The target is an XdhC family protein from Gammaproteobacteria, possibly a single domain of it. The site addressed by the nanobody binder combines one face of a helix with a neighbouring stretch of strand and the loops around them.

The target sequence is: MNIFTEAAKLEEQNCPFAMAQIVDSRGSTPRHSAQMLVRADGSIVGTIGGGMVERKVIEESLQALQERKPRLFHGRMARNGADAVGSDCGGAMSVFISGHG

The starting nanobody is: EVQLLESGGGEVQPGGSLRLSCAASGFTVSEDFMSWYRQAPGKQREWVSTITPSGITNYAESVKGRFTISRDNAKNTLYLQMSSLRAEDTAVYYCAKNEYYFSSGSDSYFAYWGQGTLVTVKP

In silico complex, binder last:
């Protein structure tokens, strides 16, 4: 599904949503440029790379809708649920979150 | 295995209150996005409320200020406190656990649903 098609549909239905956009990234991240639409129920279209950072961005997006204010989220990517070797090779990203509706 | 069991529905007069419960097993309610949805006869299912792992809550505009989502982590149970009920709140209410899958940008997350509990607000 195209994010902009879903955004147009939600606007037509007067349903609130947020858009999350990677605006800066460093090091080893799954994505360096990506978009994600977050519906009011926390469901998504698209991705910003998955994992715990994506869950956190979804939560920040719901808060942006409640506050009716944009947010800039800064996160460090770590896919280390089982990283026994222990070196911090993760990347970092900044995600701009804007609410709509 | 994931199981969700809603309870607490019934008949109520306009302006009344009910508390819905959703007993969960097979996962920890505080670690997932948990939601309530409802479906009136002949209508599409609609979102009511969500609580996130960190405790952020959000509500559909039609219920904001009247409904409160909460959870009891010791009992692994999700709640929906409903007040100032109106005839248009009549529906089967469903508890849902959201589960996300990484995919190429579609509606590719998966939800588990309970069987629902009926709320009837008399005209």

Residues are numbered sequentially along each chain, without an antibody numbering scheme. Every structure and every effect on binding described here is predicted by computation, not measured. In the starting model, the binder's CDR1 and CDR2 meet the helix from target Arg55 to Gln66, while its framework and CDR3 cover the segment from target Arg39 to Ser43. Each variant is compared with the template, meaning the best design up to that point.

The first variant combines S54T and I56T in CDR2. Binder Ser54 hydrogen-bonds to target Glu59 through both backbone and side chain, and binder Ile56 rests against target Glu59 and Gln63. The pair is strongly disfavored by the calculation. The nanobody can no longer be placed reliably on the target. A branched residue at 54 may disturb the hydrogen bonds, or threonine at 56 may offer the helix too little nonpolar surface, but the two effects cannot be separated.

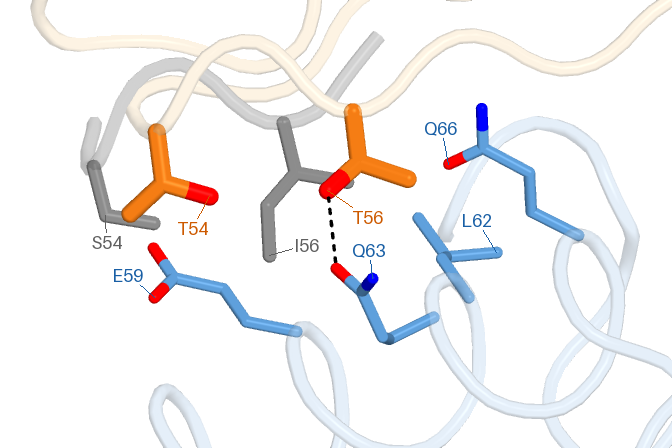
S54T and I56T, with old side chains in gray, new ones in orange, and target Glu59, Leu62, Gln63 and Gln66 in blue. The close-ups each come from a single predicted structure, whose polar contacts are dashed; the text counts only contacts that most of the models share.

In CDR3, N98I replaces an asparagine that only grazes target Asp41. The modelled interface improves greatly, and this variant becomes the template. Ile98 makes light contact with target Asp41, Gly42 and Ser43. A nonpolar side chain may suit this position because it can be covered without needing hydrogen-bond partners, although such slight contacts do not account for the size of the gain.

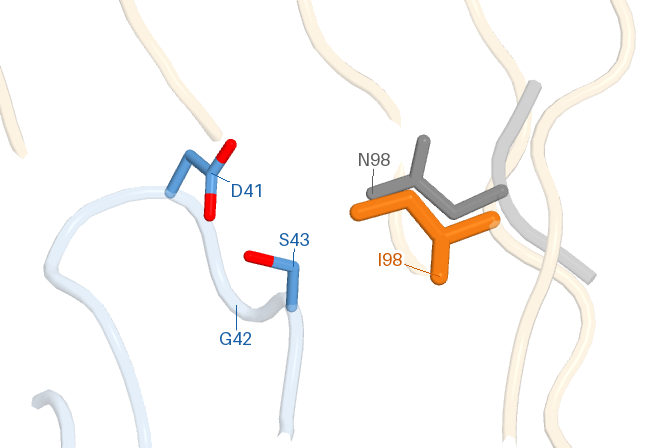
N98I beside target Asp41, Gly42 and Ser43.

N58D alters a CDR2 residue that hydrogen-bonds to the backbone of target Ala40. The calculation disfavors it heavily, and no dependable binding pose emerges. Aspartate has nearly the shape of asparagine, but its side chain cannot donate a hydrogen bond. It probably sits poorly against backbone carbonyls, and its charge may also be repelled by target Asp41.

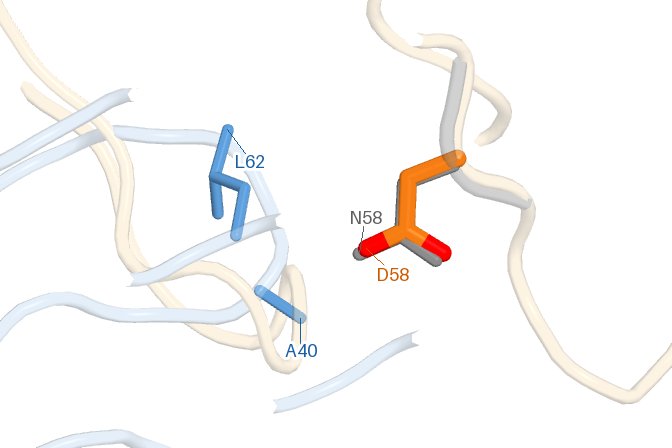
N58D, laid onto the template's pose, with target Ala40 and Leu62.

The replacement F33Y adds a hydroxyl to a CDR1 ring that lies against Arg55, Ile58 and Glu59 of the target helix. The modelled interface deteriorates sharply. The variant's position is too uncertain for contacts to be read, but a plausible explanation is that the tip of the ring faces a snug, largely nonpolar surface with no room for an added polar group.

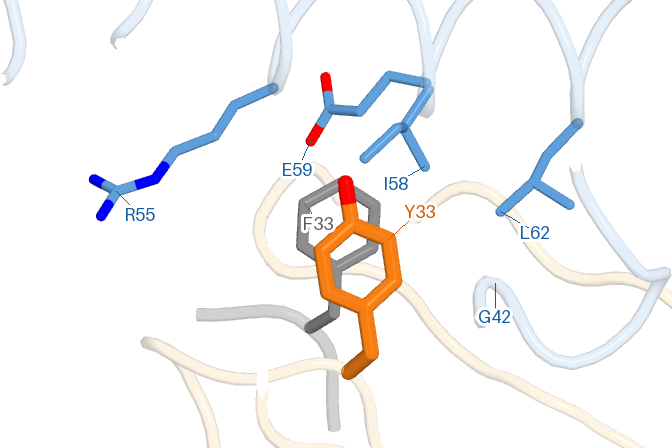
F33Y among target Gly42, Arg55, Ile58, Glu59 and Leu62.

Also in CDR1, E31D shortens a residue whose backbone hydrogen-bonds to target Arg55. This variant is disfavored. Asp31 keeps the same backbone bond, so the contacts do not explain the loss. Perhaps the longer glutamate places its charge more usefully.

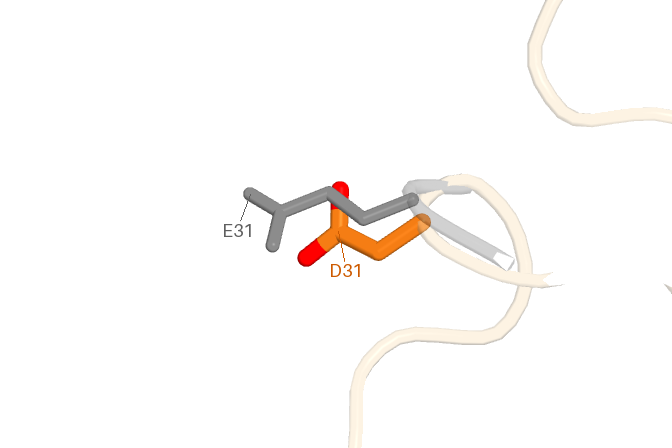
E31D, with no target residue close enough to be drawn.

Y100A removes a CDR3 ring that contacts target Gly42, Ile44 and Ile58, at a position that also hydrogen-bonds to the Gly42 backbone. The calculation strongly disfavors the change and yields no credible arrangement of the complex. Tyrosine appears to bridge the target's strand and helix, supplying both nonpolar surface and a polar anchor, and a methyl group could provide little of either.

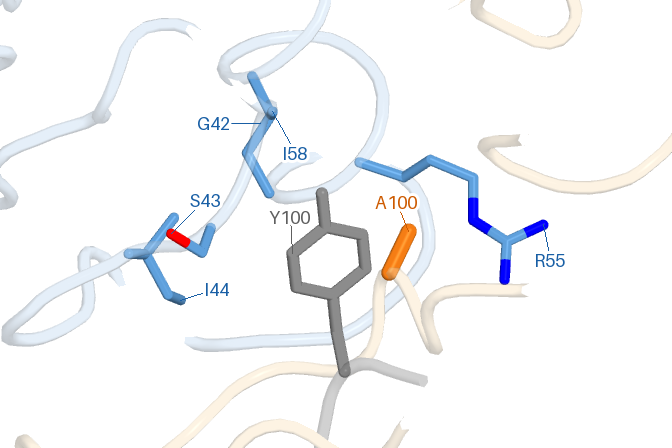
Y100A with target Gly42, Ser43, Ile44, Arg55 and Ile58.

Near the end of CDR3, A111K puts a long, basic side chain where alanine has no consistent contact with the target. It is favored by the calculation and joins N98I in the template. Lys111 forms a salt bridge with target Asp41, while binder Asn58 loses its hydrogen bond to the backbone of target Ala40. The new charge pair presumably outweighs that loss, since lysine can reach a carboxylate that alanine leaves untouched.

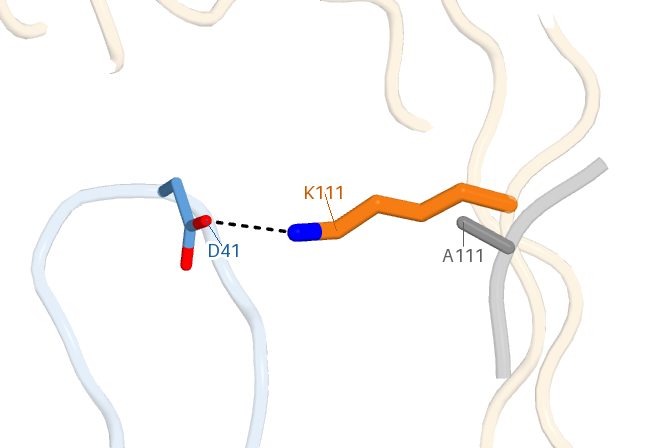
A111K and target Asp41.

The next variant carries two CDR3 replacements, D107T and Y109F. In the template, binder Asp107 only brushes target Ile44 and Gly46, and binder Tyr109 lies on target Ser43 and Ile44. The modelled interface improves, and both are carried forward. Thr107 settles against Ile44 and hydrogen-bonds to target Glu54, while Phe109 keeps the contacts of the tyrosine. Among adjustments elsewhere, binder Trp47 gains contact with target Pro16 and binder Thr57 gains a hydrogen bond to target Gln66, whereas binder Asp32 loses a salt bridge with target Arg55. Threonine seems a better neighbour than aspartate for an isoleucine and a glutamate, but neither replacement is tested alone, so the credit belongs to the pair.

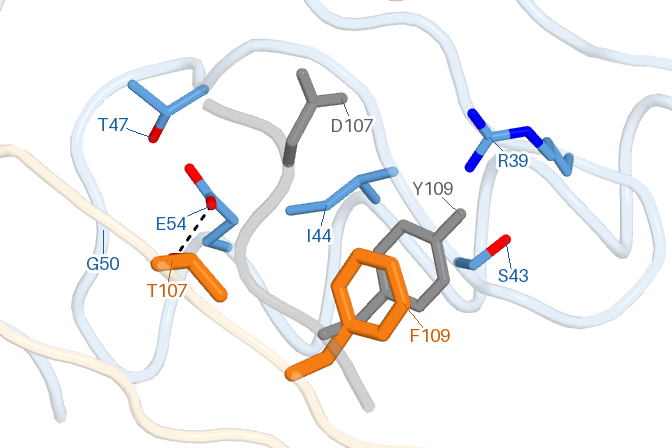
D107T and Y109F, with the old binder laid onto the new pose, near target Arg39, Ser43, Ile44, Thr47, Gly50 and Glu54.

F102H exchanges the CDR3 phenylalanine that covers target Gly51, Glu54, Arg55 and Ile58 for a smaller, polar ring. The calculation is essentially indifferent, and the template keeps Phe102. His102 still touches Gly51 and Arg55 and adds a hydrogen bond to the Gly51 backbone, while binder Phe33 and Tyr100 gain contact with Arg55. These gains may offset the nonpolar contact given up.

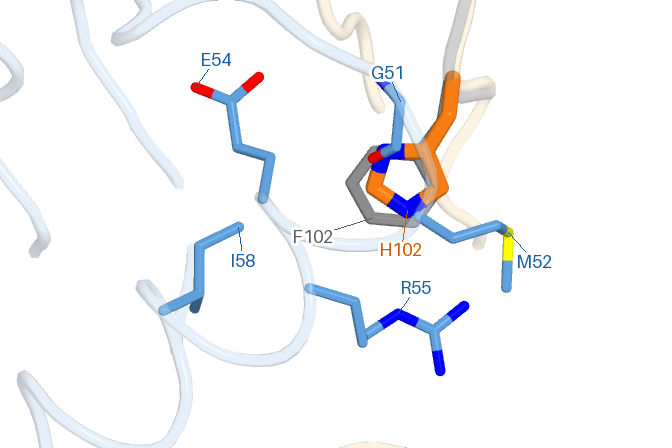
F102H with target Gly51, Met52, Glu54, Arg55 and Ile58.

With S35R, a small CDR1 residue in marginal contact with target Asp41 becomes large and positively charged. The modelled interface deteriorates. Arg35 hydrogen-bonds to the backbone of target Asp41 and Gly42 without forming a salt bridge, and the nanobody shifts. Some contacts are gained, but binder Phe33, Tyr37 and Trp47 lose their packing against target Leu62, Asp41 and Pro16, respectively. The arginine probably fits only by displacing its neighbours, which shows that a nearby acid is not sufficient reason to add a base.

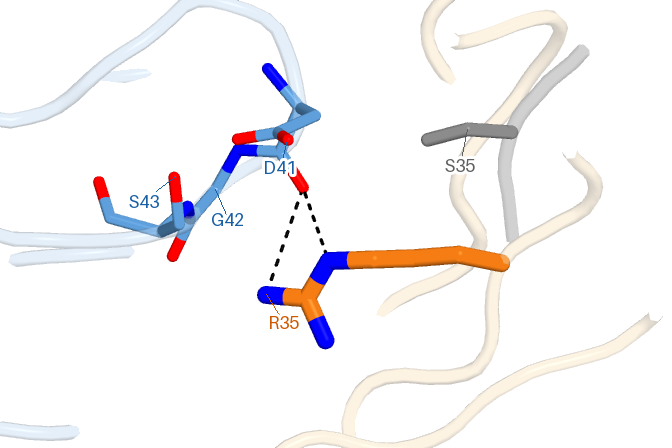
S35R beside target Asp41, Gly42 and Ser43.

G55N and K111H are made together, the former at a CDR2 glycine that skims target Glu59 and the latter at the lysine paired with target Asp41. The modelled interface is about as good as before, and neither is retained. Asn55 lightly touches target Gln66, and His111 hydrogen-bonds to Asp41 in place of the salt bridge. Binder Ile98 loses packing on target Asp41 and Gly42, while binder Ile56 and Tyr100 gain it on target Leu62 and Gly42, respectively. A hydrogen bond from position 111 may therefore suffice, although compensation between the replacements cannot be excluded.

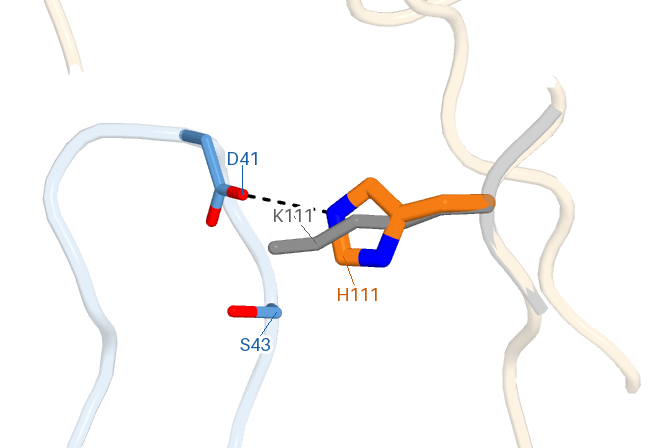
K111H with target Asp41 and Ser43.

F109L substitutes an aliphatic side chain for the CDR3 ring that spans target Ser43 and Ile44. The calculation disfavors it. Leu109 reaches Ser43 but not Ile44, and a new contact between binder Ile56 and target Leu62 does not make up the difference. A broad, flat ring seems better able to cover this stretch of strand.

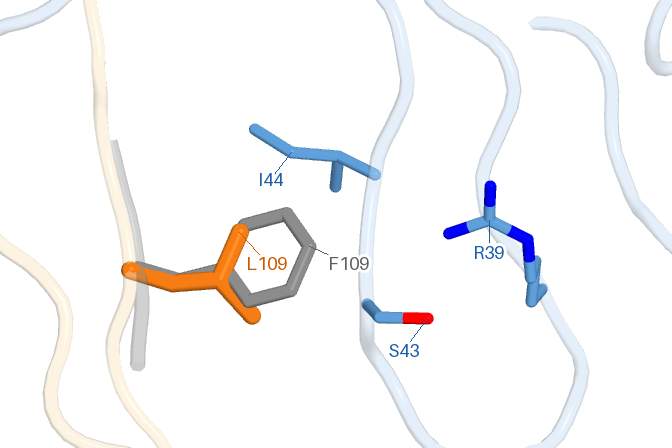
F109L near target Arg39, Ser43 and Ile44.

F102Q returns to the binder phenylalanine lying over target Gly51, Glu54, Arg55 and Ile58, this time with a flexible amide. It is neither favored nor disfavored, so the template stands. Gln102 contacts target Gly50 and hydrogen-bonds to the Gly51 backbone. Binder Tyr100 and Ser106 gain contacts with target Arg55 and Thr47, but the main-chain bonds from binder Ser103 and Gly105 to target Gly51 and Gly49 disappear. As with histidine, the loop apparently trades one set of interactions for another of similar worth.

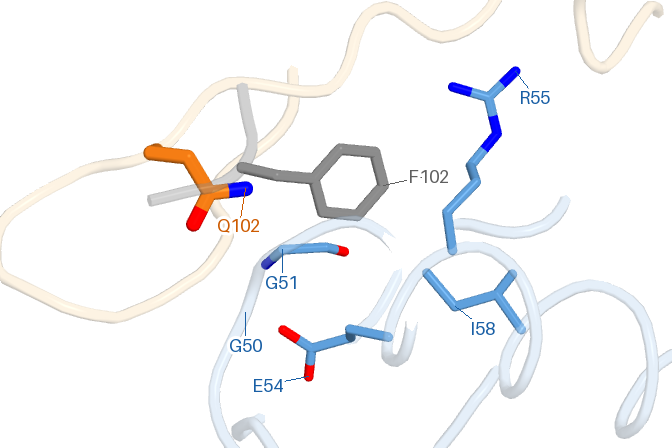
F102Q with target Gly50, Gly51, Glu54, Arg55 and Ile58.

F33V shrinks the CDR1 residue that now rests on target Ile58, Glu59 and Leu62. The calculation finds little difference, and Phe33 stays. Val33 makes only glancing contact with target Asp41, Gly42 and Leu62, and the backbone bond from binder Glu31 to target Arg55 is lost. The contacts do not explain why this costs so little. Read alongside F33Y, the result suggests that the position tolerates a smaller nonpolar side chain far more readily than a longer one with a polar tip.

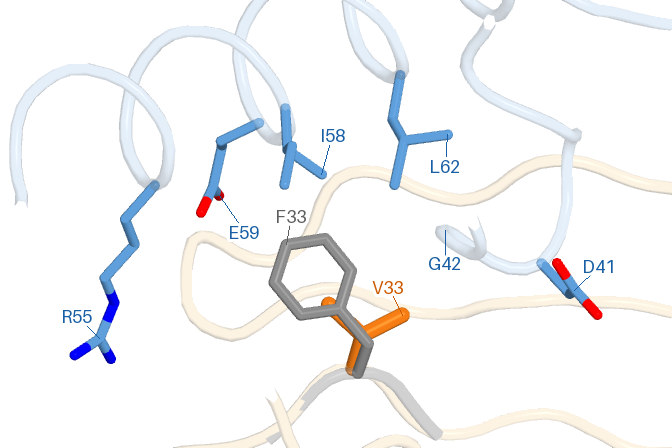
F33V among target Asp41, Gly42, Arg55, Ile58, Glu59 and Leu62.

I98T introduces a hydroxyl at a CDR3 position where, in the current template, isoleucine sits closely against target Asp41, Gly42 and Ser43. The modelled interface deteriorates. Thr98 hydrogen-bonds to the Asp41 backbone but gives up that packing. Since asparagine and threonine both fare worse than isoleucine, nonpolar bulk probably matters more here than an extra polar bond.

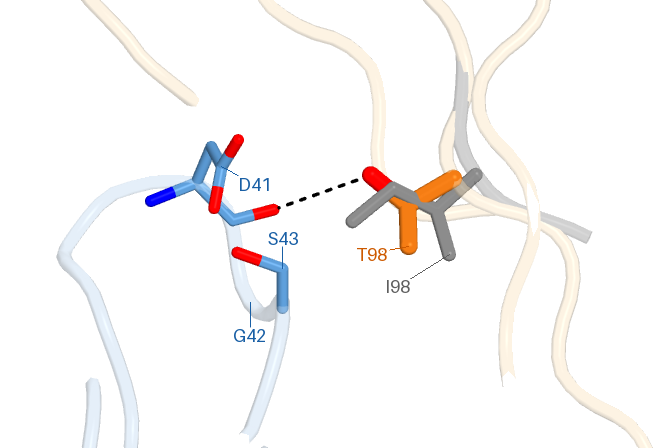
I98T beside target Asp41, Gly42 and Ser43.

Another variant pairs I56S with K111Q. Binder Ile56 lies against target Gln63 and Gln66, and binder Lys111 makes the salt bridge to target Asp41. The combination is strongly disfavored, leaving no trustworthy model of the complex. Loss of helix packing, loss of the charge pair, or both could be responsible. Both variants that make position 56 small and polar fare very badly, but each carries a second replacement.

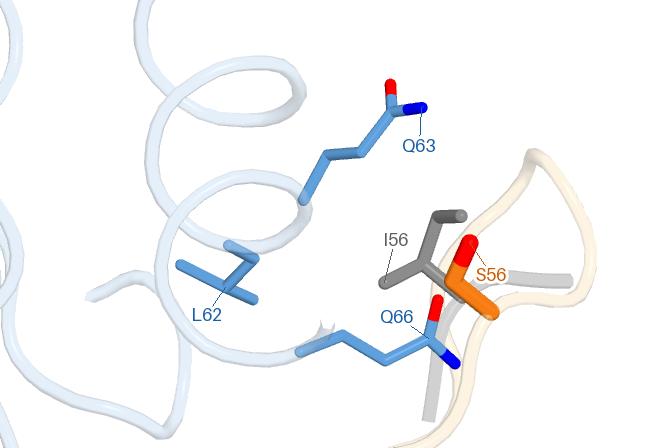
I56S, laid onto the template's pose, with target Leu62, Gln63 and Gln66.

The best design of the series carries N98I, D107T, Y109F and A111K, all in CDR3. The calculation favors it greatly over the start, and its interface is predicted with confidence.

Its sequence is: EVQLLESGGGEVQPGGSLRLSCAASGFTVSEDFMSWYRQAPGKQREWVSTITPSGITNYAESVKGRFTISRDNAKNTLYLQMSSLRAEDTAVYYCAKIEYYFSSGSTSFFKYWGQGTLVTVKP

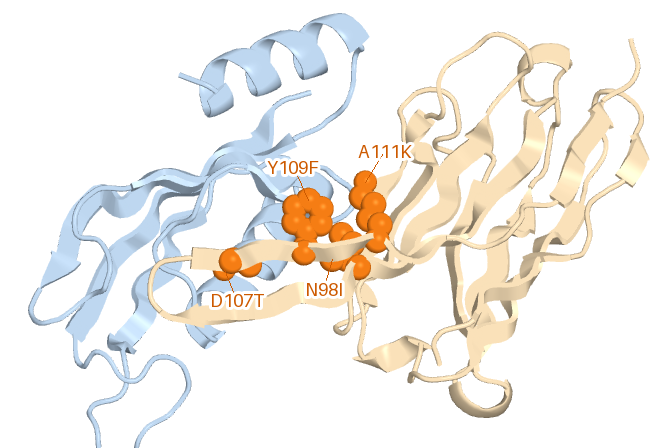
The whole final complex, with the target in pale blue, the binder in pale orange, and side chains that differ from the start as orange spheres.

Taken together, the predictions favor a binder that surrounds target Asp41 with polar partners and covers the adjoining strand with nonpolar surface. Binder Tyr37 and Lys111 engage that aspartate, with Trp47 and Thr50 packed alongside, and histidine may also serve at 111. Along target Gly42 to Ile44, the preferred binder residues are isoleucine at 98, tyrosine at 100 and an aromatic ring at 109. Thr107, favored together with Phe109, links this strand to target Glu54.

On the helix, the favored design hydrogen-bonds to target Glu59 through binder Thr52 and Ser54, and meets target Gln66 with binder Ile56, Thr57 and a neutral Asn58. Binder position 33 accepts phenylalanine or valine, and position 102 accepts phenylalanine, histidine or glutamine. The predictions argue most strongly against tyrosine at 33, aspartate at 58 and removal of the ring at 100, and also against aspartate at 31, a bulky arginine at 35, small polar residues at 98 and leucine at 109. Small polar residues at 56 are suspect as well, though that evidence comes only from paired replacements.